# Substitutions in an antibody Fv against PagR

The target was the bacterial transcriptional repressor PagR.

Target sequence: MDKQEFKKKIEKTAEIFKALGHPARLCIVCKLLCKDCNVTELQDCLDLPQSTVSQHLAALKTKGIIKGKRAGVEVIYSVVNEDVKKIIKILLNLEENQQVLNSIDEIIKEQIEEY

Starting Fv, numbered sequentially along each chain: VH: EVQLVESGGGLVKPGGSLRLSCAASGFTFSKFRMHWVRQTPEKRLEWVATISADENKKYFPDSVKGRFTISRDNAKNSLYLQMNSLRAEDTAVYYCAREGEIITDDDIVPGIVWGQGTTVTVSS VL: DIVMTQTPLSLSVTPGQPASISCKSSQRLVADYGNSALNWYLQKPGQSPQLLIYYASKRASGVPDRFSGSGSGTDFTLKISRVEAEDVGVYYCMQDFTNLITFGGGTKVEIK

Here is the predicted structure of the unmutated complex.
Amino acid sequence: MDKQEFKKKIEKTAEIFKALGHPARLCIVCKLLCKDCNVTELQDCLDLPQSTVSQHLAALKTKGIIKGKRAGVEVIYSVVNEDVKKIIKILLNLEENQQVLNSIDEIIKEQIEEY
Amino acid sequence: EVQLVESGGGLVKPGGSLRLSCAASGFTFSKFRMHWVRQTPEKRLEWVATISADENKKYFPDSVKGRFTISRDNAKNSLYLQMNSLRAEDTAVYYCAREGEIITDDDIVPGIVWGQGTTVTVSS
Amino acid sequence: DIVMTQTPLSLSVTPGQPASISCKSSQRLVADYGNSALNWYLQKPGQSPQLLIYYASKRASGVPDRFSGSGSGTDFTLKISRVEAEDVGVYYCMQDFTNLITFGGGTKVEIK
């Protein structure tokens, strides 16, 4: 492994963790792991204003964690970073917490209200 | 093309009631948060109601809370504002508004699409 | 509620001259994650409001580059480098930092 390539990978990985280092952005990723969503669905889930959710989406998109795809007059967001999917599933035990995923909208709402 | 057409405005006496409607087309209505915004004769803009796409959240400023209710019929692509106990200060042009990102040249822009407005006059 | 204070109340501008509009918020419109939640709208005569600037400084699609926004925290400015006849109308700042949206009082721009 080239030392320079590993240094670049360290910096990229740190930037991904900075983008994930906010409860609202973690909740967005969790919601998108359950279902692809437009911005309005994320606003309703997080109970946050449009500019706030859009700024969080931009932060995740800039780091290659999510992607928006045009669908008519809306954009549908999805998680596209496979390493992030794995890490979040591991850290939150999502595969072992299927019942939690079925109630994800309620859990996200409670988390954002406490934060 | 996105279109929002308001109706139901008119002249009403203080203490009266009025129901505004908004017919939406050109987008999947059930996927968007909707608002009512009014413009007073002094040209001030005031946000007066919000309803979530799934109808579970409704939000009002204190100036209209308890007097106004917002509802939607996602099957009919329609938004409603029920205004009760109307006062002279409720005189305004009422706009139906859709909130959601606007897509232009691959940009994602936070934005509001406004209707044409319907005039409500509360006068003795 | 976040109070938005806009000055001046009106401007009368010779065509081709610059114009500047100030908007001050009663609290900061940014947390720890980006640009200020401050928008500028123009309502031309007989029309509904239309978005000019979002995130304090970003032009909406189709908005000419003679419009620019600046500022951060609580103090924001909209500038028109050379006012044209089609720029006549009422300009509003608006915050959507909280779920309770509020607008500035408006600035009427006219041509001398």

All structures and binding changes described here were computed predictions, not experimental observations.

## 1. Heavy-chain Arg33

Alanine in place of heavy-chain Arg33 weakened the modelled interaction relative to the starting Fv, which remained the template. This CDR-H1 arginine had formed a salt bridge with PagR Asp44. Alanine probably lacked the reach to engage that residue, but the variant could not be placed reliably on the target, leaving the explanation uncertain.

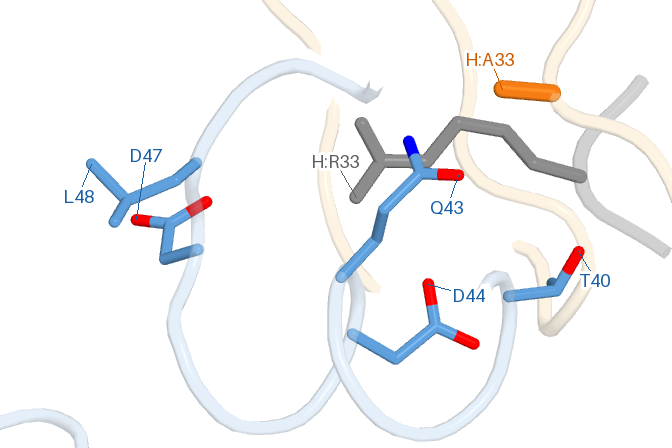
Alanine (orange) in place of heavy-chain Arg33 (gray), with PagR Thr40, Gln43, Asp44 and Asp47 (blue). Dashes in these pictures mark polar contacts in a single prediction; a bond that most other predictions lack is treated as absent in the text.

## 2. Heavy-chain Asp105 and Gly111

With tryptophan in place of heavy-chain Asp105 and glutamine in place of heavy-chain Gly111, both in CDR-H3, the modelled interaction hardly changed. The aspartate had grazed PagR Arg70, and the much larger tryptophan only grazed PagR Lys61. Glutamine lost glycine's backbone hydrogen bond to PagR Gln50 and found no lasting contact. The template was kept.

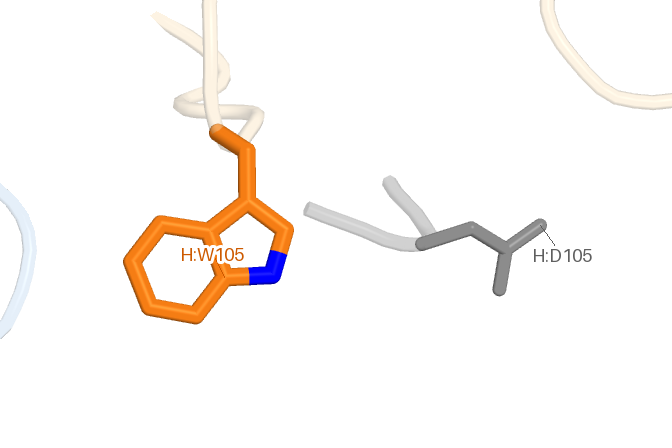
Tryptophan in place of heavy-chain Asp105, with the old binder overlaid on the new pose and no PagR residue near enough to show.

## 3. Heavy-chain Asp106

Serine in place of heavy-chain Asp106 left the modelled interaction about level and was not adopted. Neither residue held a contact with PagR, suggesting that this CDR-H3 charge mattered little.

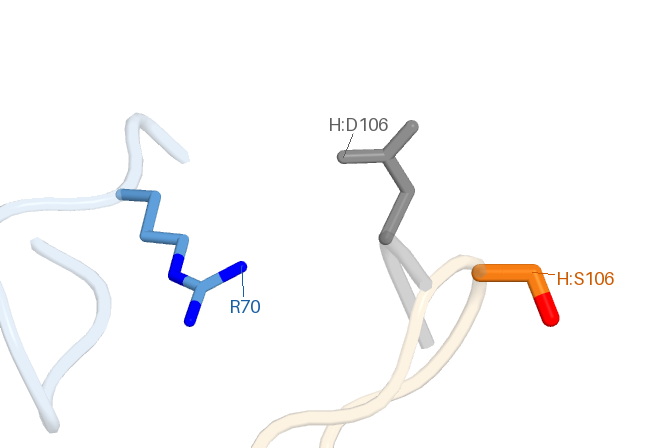
Serine in place of heavy-chain Asp106, with PagR Arg70.

## 4. Heavy-chain Gly111

Threonine in place of heavy-chain Gly111 made the modelled interaction much stronger, and this variant became the template. Threonine gave up the backbone hydrogen bond to PagR Gln50 and only brushed that residue. The gains lay elsewhere in CDR-H3: heavy-chain Ile103 left PagR Arg70 and Val73 for Lys61, the backbone of heavy-chain Thr104 hydrogen-bonded to that same lysine, and heavy-chain Ile108 settled against PagR Ser54. Replacing flexible glycine with a β-branched residue may have favored a better-fitting loop shape, which the unbranched glutamine of variant 2 apparently had not.

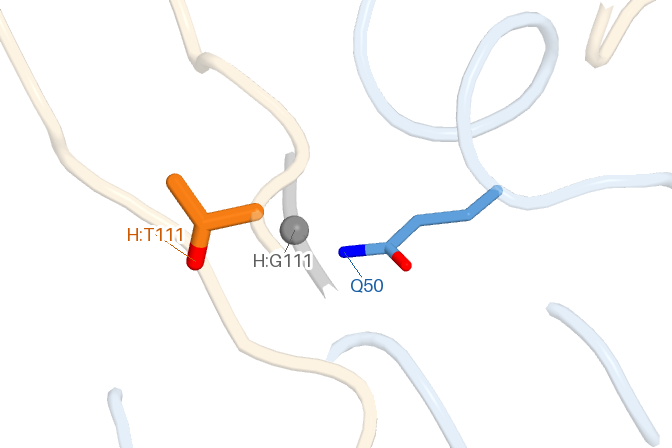
Threonine in place of heavy-chain Gly111, with PagR Gln50.

## 5. Heavy-chain Glu99 and light-chain Asn99

Serine in place of heavy-chain Glu99, together with threonine in place of light-chain Asn99, strengthened the modelled interaction. Both were carried forward. The CDR-H3 glutamate had hydrogen-bonded to PagR Gln43 and rested against Gln50, whereas serine only skimmed Gln50. In CDR-L3, threonine loosened the contact with PagR Pro49. Meanwhile, heavy-chain Arg33 gained packing against PagR Gln43. Removing a carboxylate that was costly to bury may have helped, but neither substitution was tested alone.

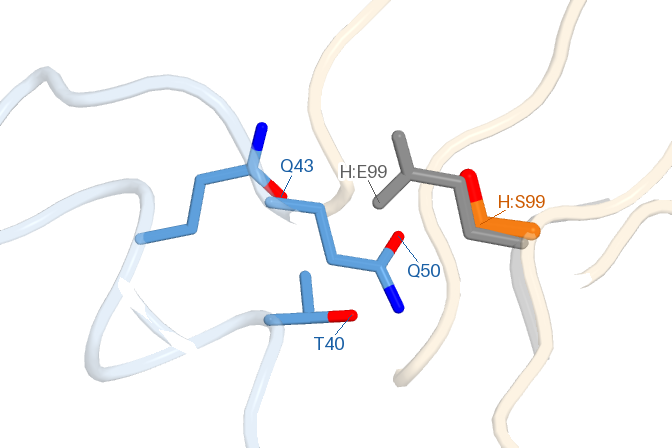
Serine in place of heavy-chain Glu99, with PagR Thr40, Gln43 and Gln50.

## 6. Heavy-chain Glu101 and light-chain Phe97

This variant carried aspartate in place of heavy-chain Glu101 and tyrosine in place of light-chain Phe97. The modelled interaction became much weaker, so the template stood. In CDR-H3, aspartate retained the packing against PagR Val39 and Tyr77 and the hydrogen bond to Tyr77. In CDR-L3, either ring lay only loosely against PagR Pro49 and Ser51. Heavy-chain Phe32 lost its contact with PagR Val73, but such modest shifts did not explain the size of the loss.

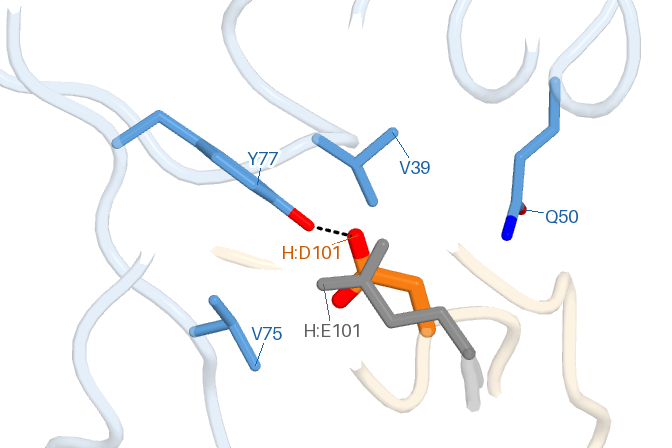
Aspartate in place of heavy-chain Glu101, with PagR Val39, Gln50, Val75 and Tyr77.

## 7. Heavy-chain Phe32 and light-chain Asp96

Histidine in place of heavy-chain Phe32 and glutamate in place of light-chain Asp96 gave a weaker modelled interaction, and neither was kept. The CDR-H1 phenylalanine had packed against PagR Val73 and Glu74, while histidine merely brushed PagR Thr40 and Glu74. The CDR-L3 glutamate preserved aspartate's packing and backbone hydrogen bond with PagR Ser51. Lost hydrophobic contact was a plausible cause, though not an isolated one.

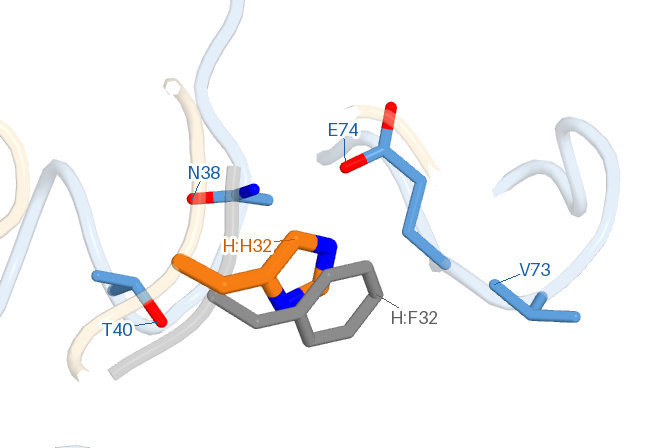
Histidine in place of heavy-chain Phe32, with PagR Thr40, Val73 and Glu74.

## 8. Heavy-chain Glu101

On its own, aspartate in place of heavy-chain Glu101 greatly weakened the modelled interaction and was discarded. It kept the hydrogen bond to PagR Tyr77 and the contact with Val39, but no longer packed against the tyrosine. Heavy-chain Phe32 again lost PagR Val73, and heavy-chain Pro110 lost PagR Ser54. Making the same bond with one less methylene may have pulled the surrounding interface out of position. This substitution could also account for variant 6.

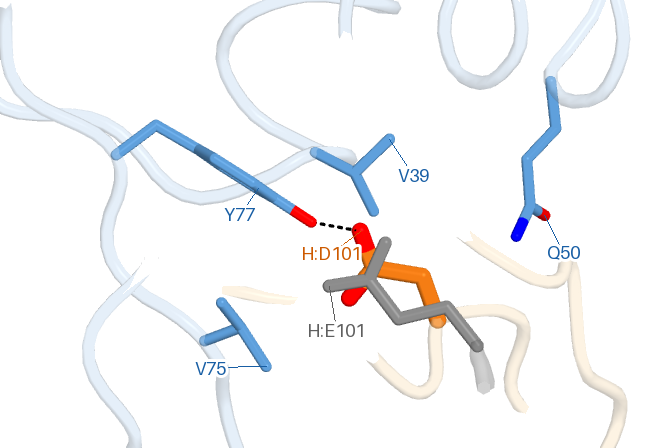
Aspartate in place of heavy-chain Glu101, with PagR Val39, Val75 and Tyr77.

## 9. Heavy-chain Phe27 and Ile108

With methionine in place of heavy-chain Phe27 and phenylalanine in place of heavy-chain Ile108, the modelled interaction was far weaker. The template was retained. Phe27 in CDR-H1 had only grazed PagR Val73, while Ile108 in CDR-H3 had nestled among PagR Ser54, Leu57, Ala58 and Tyr77. An aromatic ring may have overfilled that space, but the substitutions were not separated and the variant yielded no trustworthy complex.

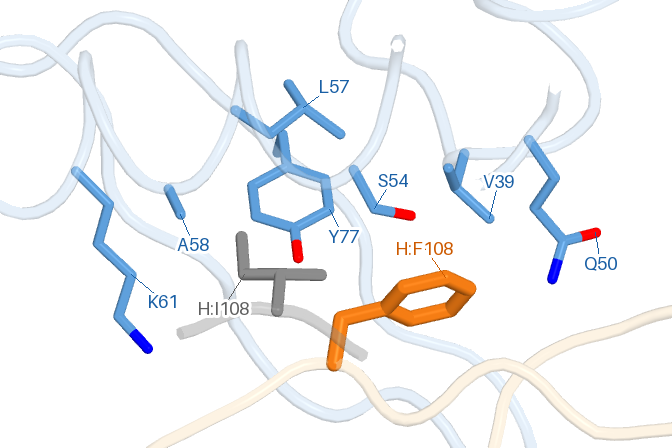
Phenylalanine in place of heavy-chain Ile108, with PagR Ser54, Leu57, Ala58 and Tyr77.

## 10. Heavy-chain Arg33

Tryptophan in place of heavy-chain Arg33 made little difference to the modelled interaction and was not adopted. The salt bridge to PagR Asp44 became a hydrogen bond, and the indole covered PagR Thr40 as well as Gln43. Broader packing may have offset the lost charge.

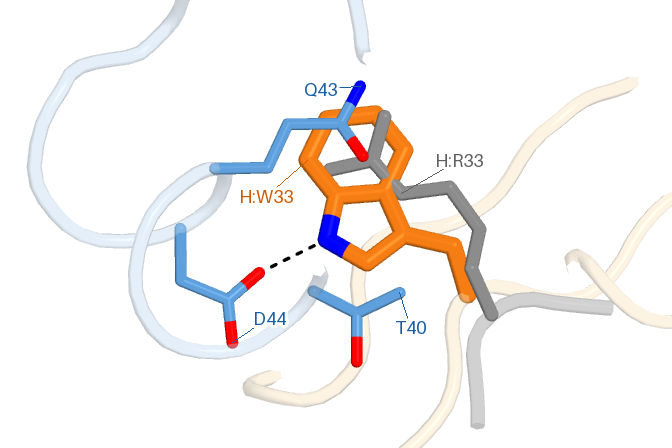
Tryptophan in place of heavy-chain Arg33, with PagR Thr40, Gln43 and Asp44.

## 11. Heavy-chain Phe27 and light-chain Tyr55

Tyrosine in place of heavy-chain Phe27 was paired with alanine in place of light-chain Tyr55. The modelled interaction weakened sharply, and both were dropped. The new tyrosine sat more closely against PagR Val73, but alanine lost the CDR-L2 ring's contact with PagR Gln55. That missing contact seemed the likelier cause, although neither change was tried separately.

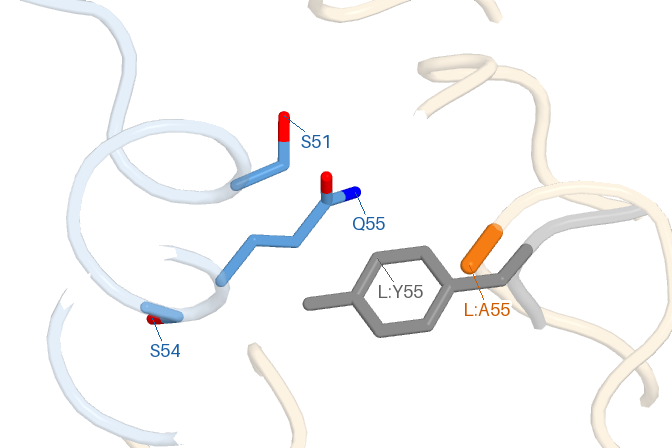
Alanine in place of light-chain Tyr55, with PagR Ser51, Ser54 and Gln55.

## 12. Heavy-chain Asp54

Serine in place of heavy-chain Asp54 produced a stronger modelled interaction and entered the template. The CDR-H2 aspartate had held its negative charge close to PagR Asp44. Serine touched that residue only lightly and no other contacts changed, so the benefit probably came from relieved repulsion.

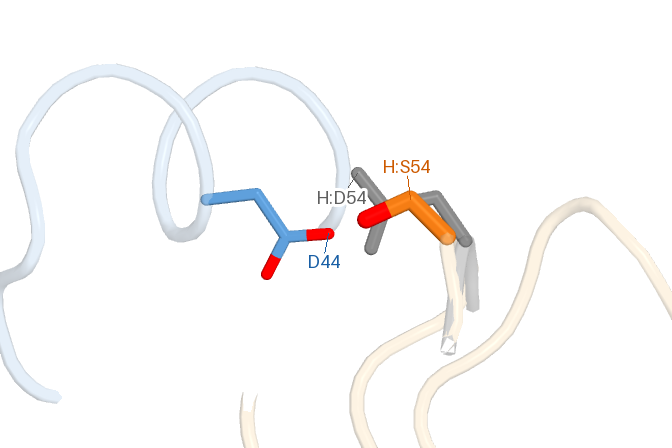
Serine in place of heavy-chain Asp54, with PagR Asp44.

## 13. Heavy-chain Arg33 and light-chain Ala31

Tryptophan in place of heavy-chain Arg33, combined with leucine in place of light-chain Ala31, left the modelled interaction much weaker. The template stayed. Tryptophan lay against PagR Thr40, Gln43 and Asp44 and hydrogen-bonded to the Thr40 backbone, but no polar bond from it replaced the salt bridge to Asp44. In CDR-L1, leucine met PagR Gln55, where alanine had made no lasting contact. Heavy-chain Lys31 and Lys57 lost hydrogen bonds to PagR Asn38 and Asp44, respectively, suggesting that added bulk had shifted the Fv.

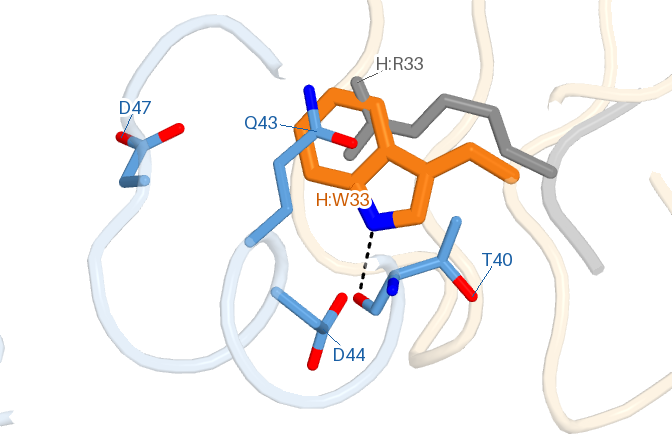
Tryptophan in place of heavy-chain Arg33, with PagR Thr40, Gln43, Asp44 and Asp47.

## 14. Heavy-chain Asp106 and light-chain Gly34

With serine in place of heavy-chain Asp106 and alanine in place of light-chain Gly34, the modelled interaction got weaker, and neither was retained. Serine skimmed PagR Ala58 and Thr62 just as aspartate had. Alanine pressed more closely on PagR Gln55 than glycine, while light-chain Asp32 lost hydrogen bonds to PagR His22 and Tyr115. Because the serine had been neutral on an earlier template, disturbance of CDR-L1 seemed the better explanation.

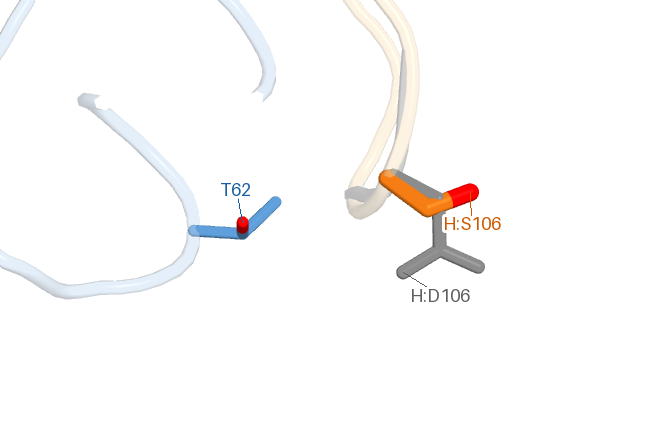
Serine in place of heavy-chain Asp106, with PagR Thr62.

## 15. Heavy-chain Asp106

Glutamate in place of heavy-chain Asp106 left the modelled interaction essentially unchanged and was not kept. The longer acid still only brushed PagR Ala58 and Thr62, consistent with a tolerant position at the rim.

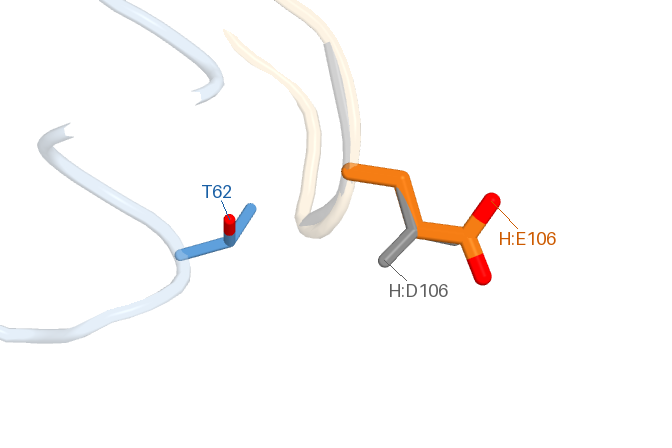
Glutamate in place of heavy-chain Asp106, with PagR Thr62.

## 16. Heavy-chain Arg33

When tryptophan in place of heavy-chain Arg33 was tried alone on the current template, the modelled interaction held about steady. It was not adopted. A hydrogen bond again replaced the salt bridge to PagR Asp44, with packing across PagR Thr40, Gln43 and Asp44. This implicated the light-chain leucine, alone or in combination with tryptophan, in the loss seen in variant 13.

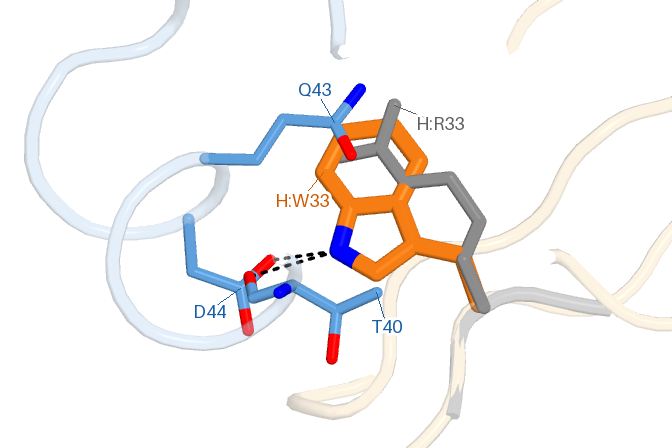
Tryptophan in place of heavy-chain Arg33, with PagR Thr40, Gln43 and Asp44.

## The final design

The best design was variant 12: VH: EVQLVESGGGLVKPGGSLRLSCAASGFTFSKFRMHWVRQTPEKRLEWVATISASENKKYFPDSVKGRFTISRDNAKNSLYLQMNSLRAEDTAVYYCARSGEIITDDDIVPTIVWGQGTTVTVSS VL: DIVMTQTPLSLSVTPGQPASISCKSSQRLVADYGNSALNWYLQKPGQSPQLLIYYASKRASGVPDRFSGSGSGTDFTLKISRVEAEDVGVYYCMQDFTTLITFGGGTKVEIK

It carried serine in place of heavy-chain Asp54 and Glu99, threonine in place of heavy-chain Gly111, and threonine in place of light-chain Asn99. Its modelled interaction was much stronger than that of the starting Fv, and its interface was predicted with moderate confidence.

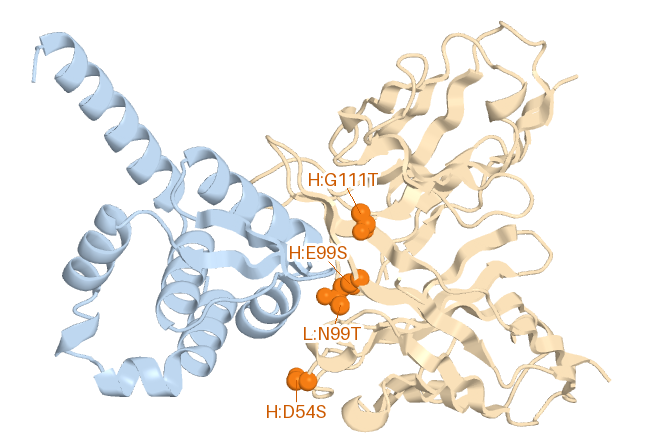
The final complex, with PagR pale blue, the Fv pale orange and the side chains that differ from the start as orange spheres.

## What the predictions favored against PagR

CDR-H3 carried much of the interface. The predictions favored glutamate over the shorter aspartate at heavy-chain 101, against PagR Val39 and Tyr77, and threonine at heavy-chain 111, apparently for loop shape. Aliphatic heavy-chain Ile103 and Ile108 lay along the PagR surface from Ser54 to Lys61, while heavy-chain 106 tolerated change.

Near PagR Asp44, the predictions favored a large hydrogen-bond donor, arginine or tryptophan, at heavy-chain 33, and neutral serine over an acid at heavy-chain 54.

Evidence from paired substitutions was less direct. It supported small hydroxyl-bearing residues at position 99 of both chains, and keeping heavy-chain Phe32 against PagR Val73 and light-chain Tyr55 against PagR Gln55. It argued against an aromatic ring at heavy-chain 108 and against extra bulk at light-chain 31 or 34, where closer contact with PagR Gln55 came with lost hydrogen bonds elsewhere.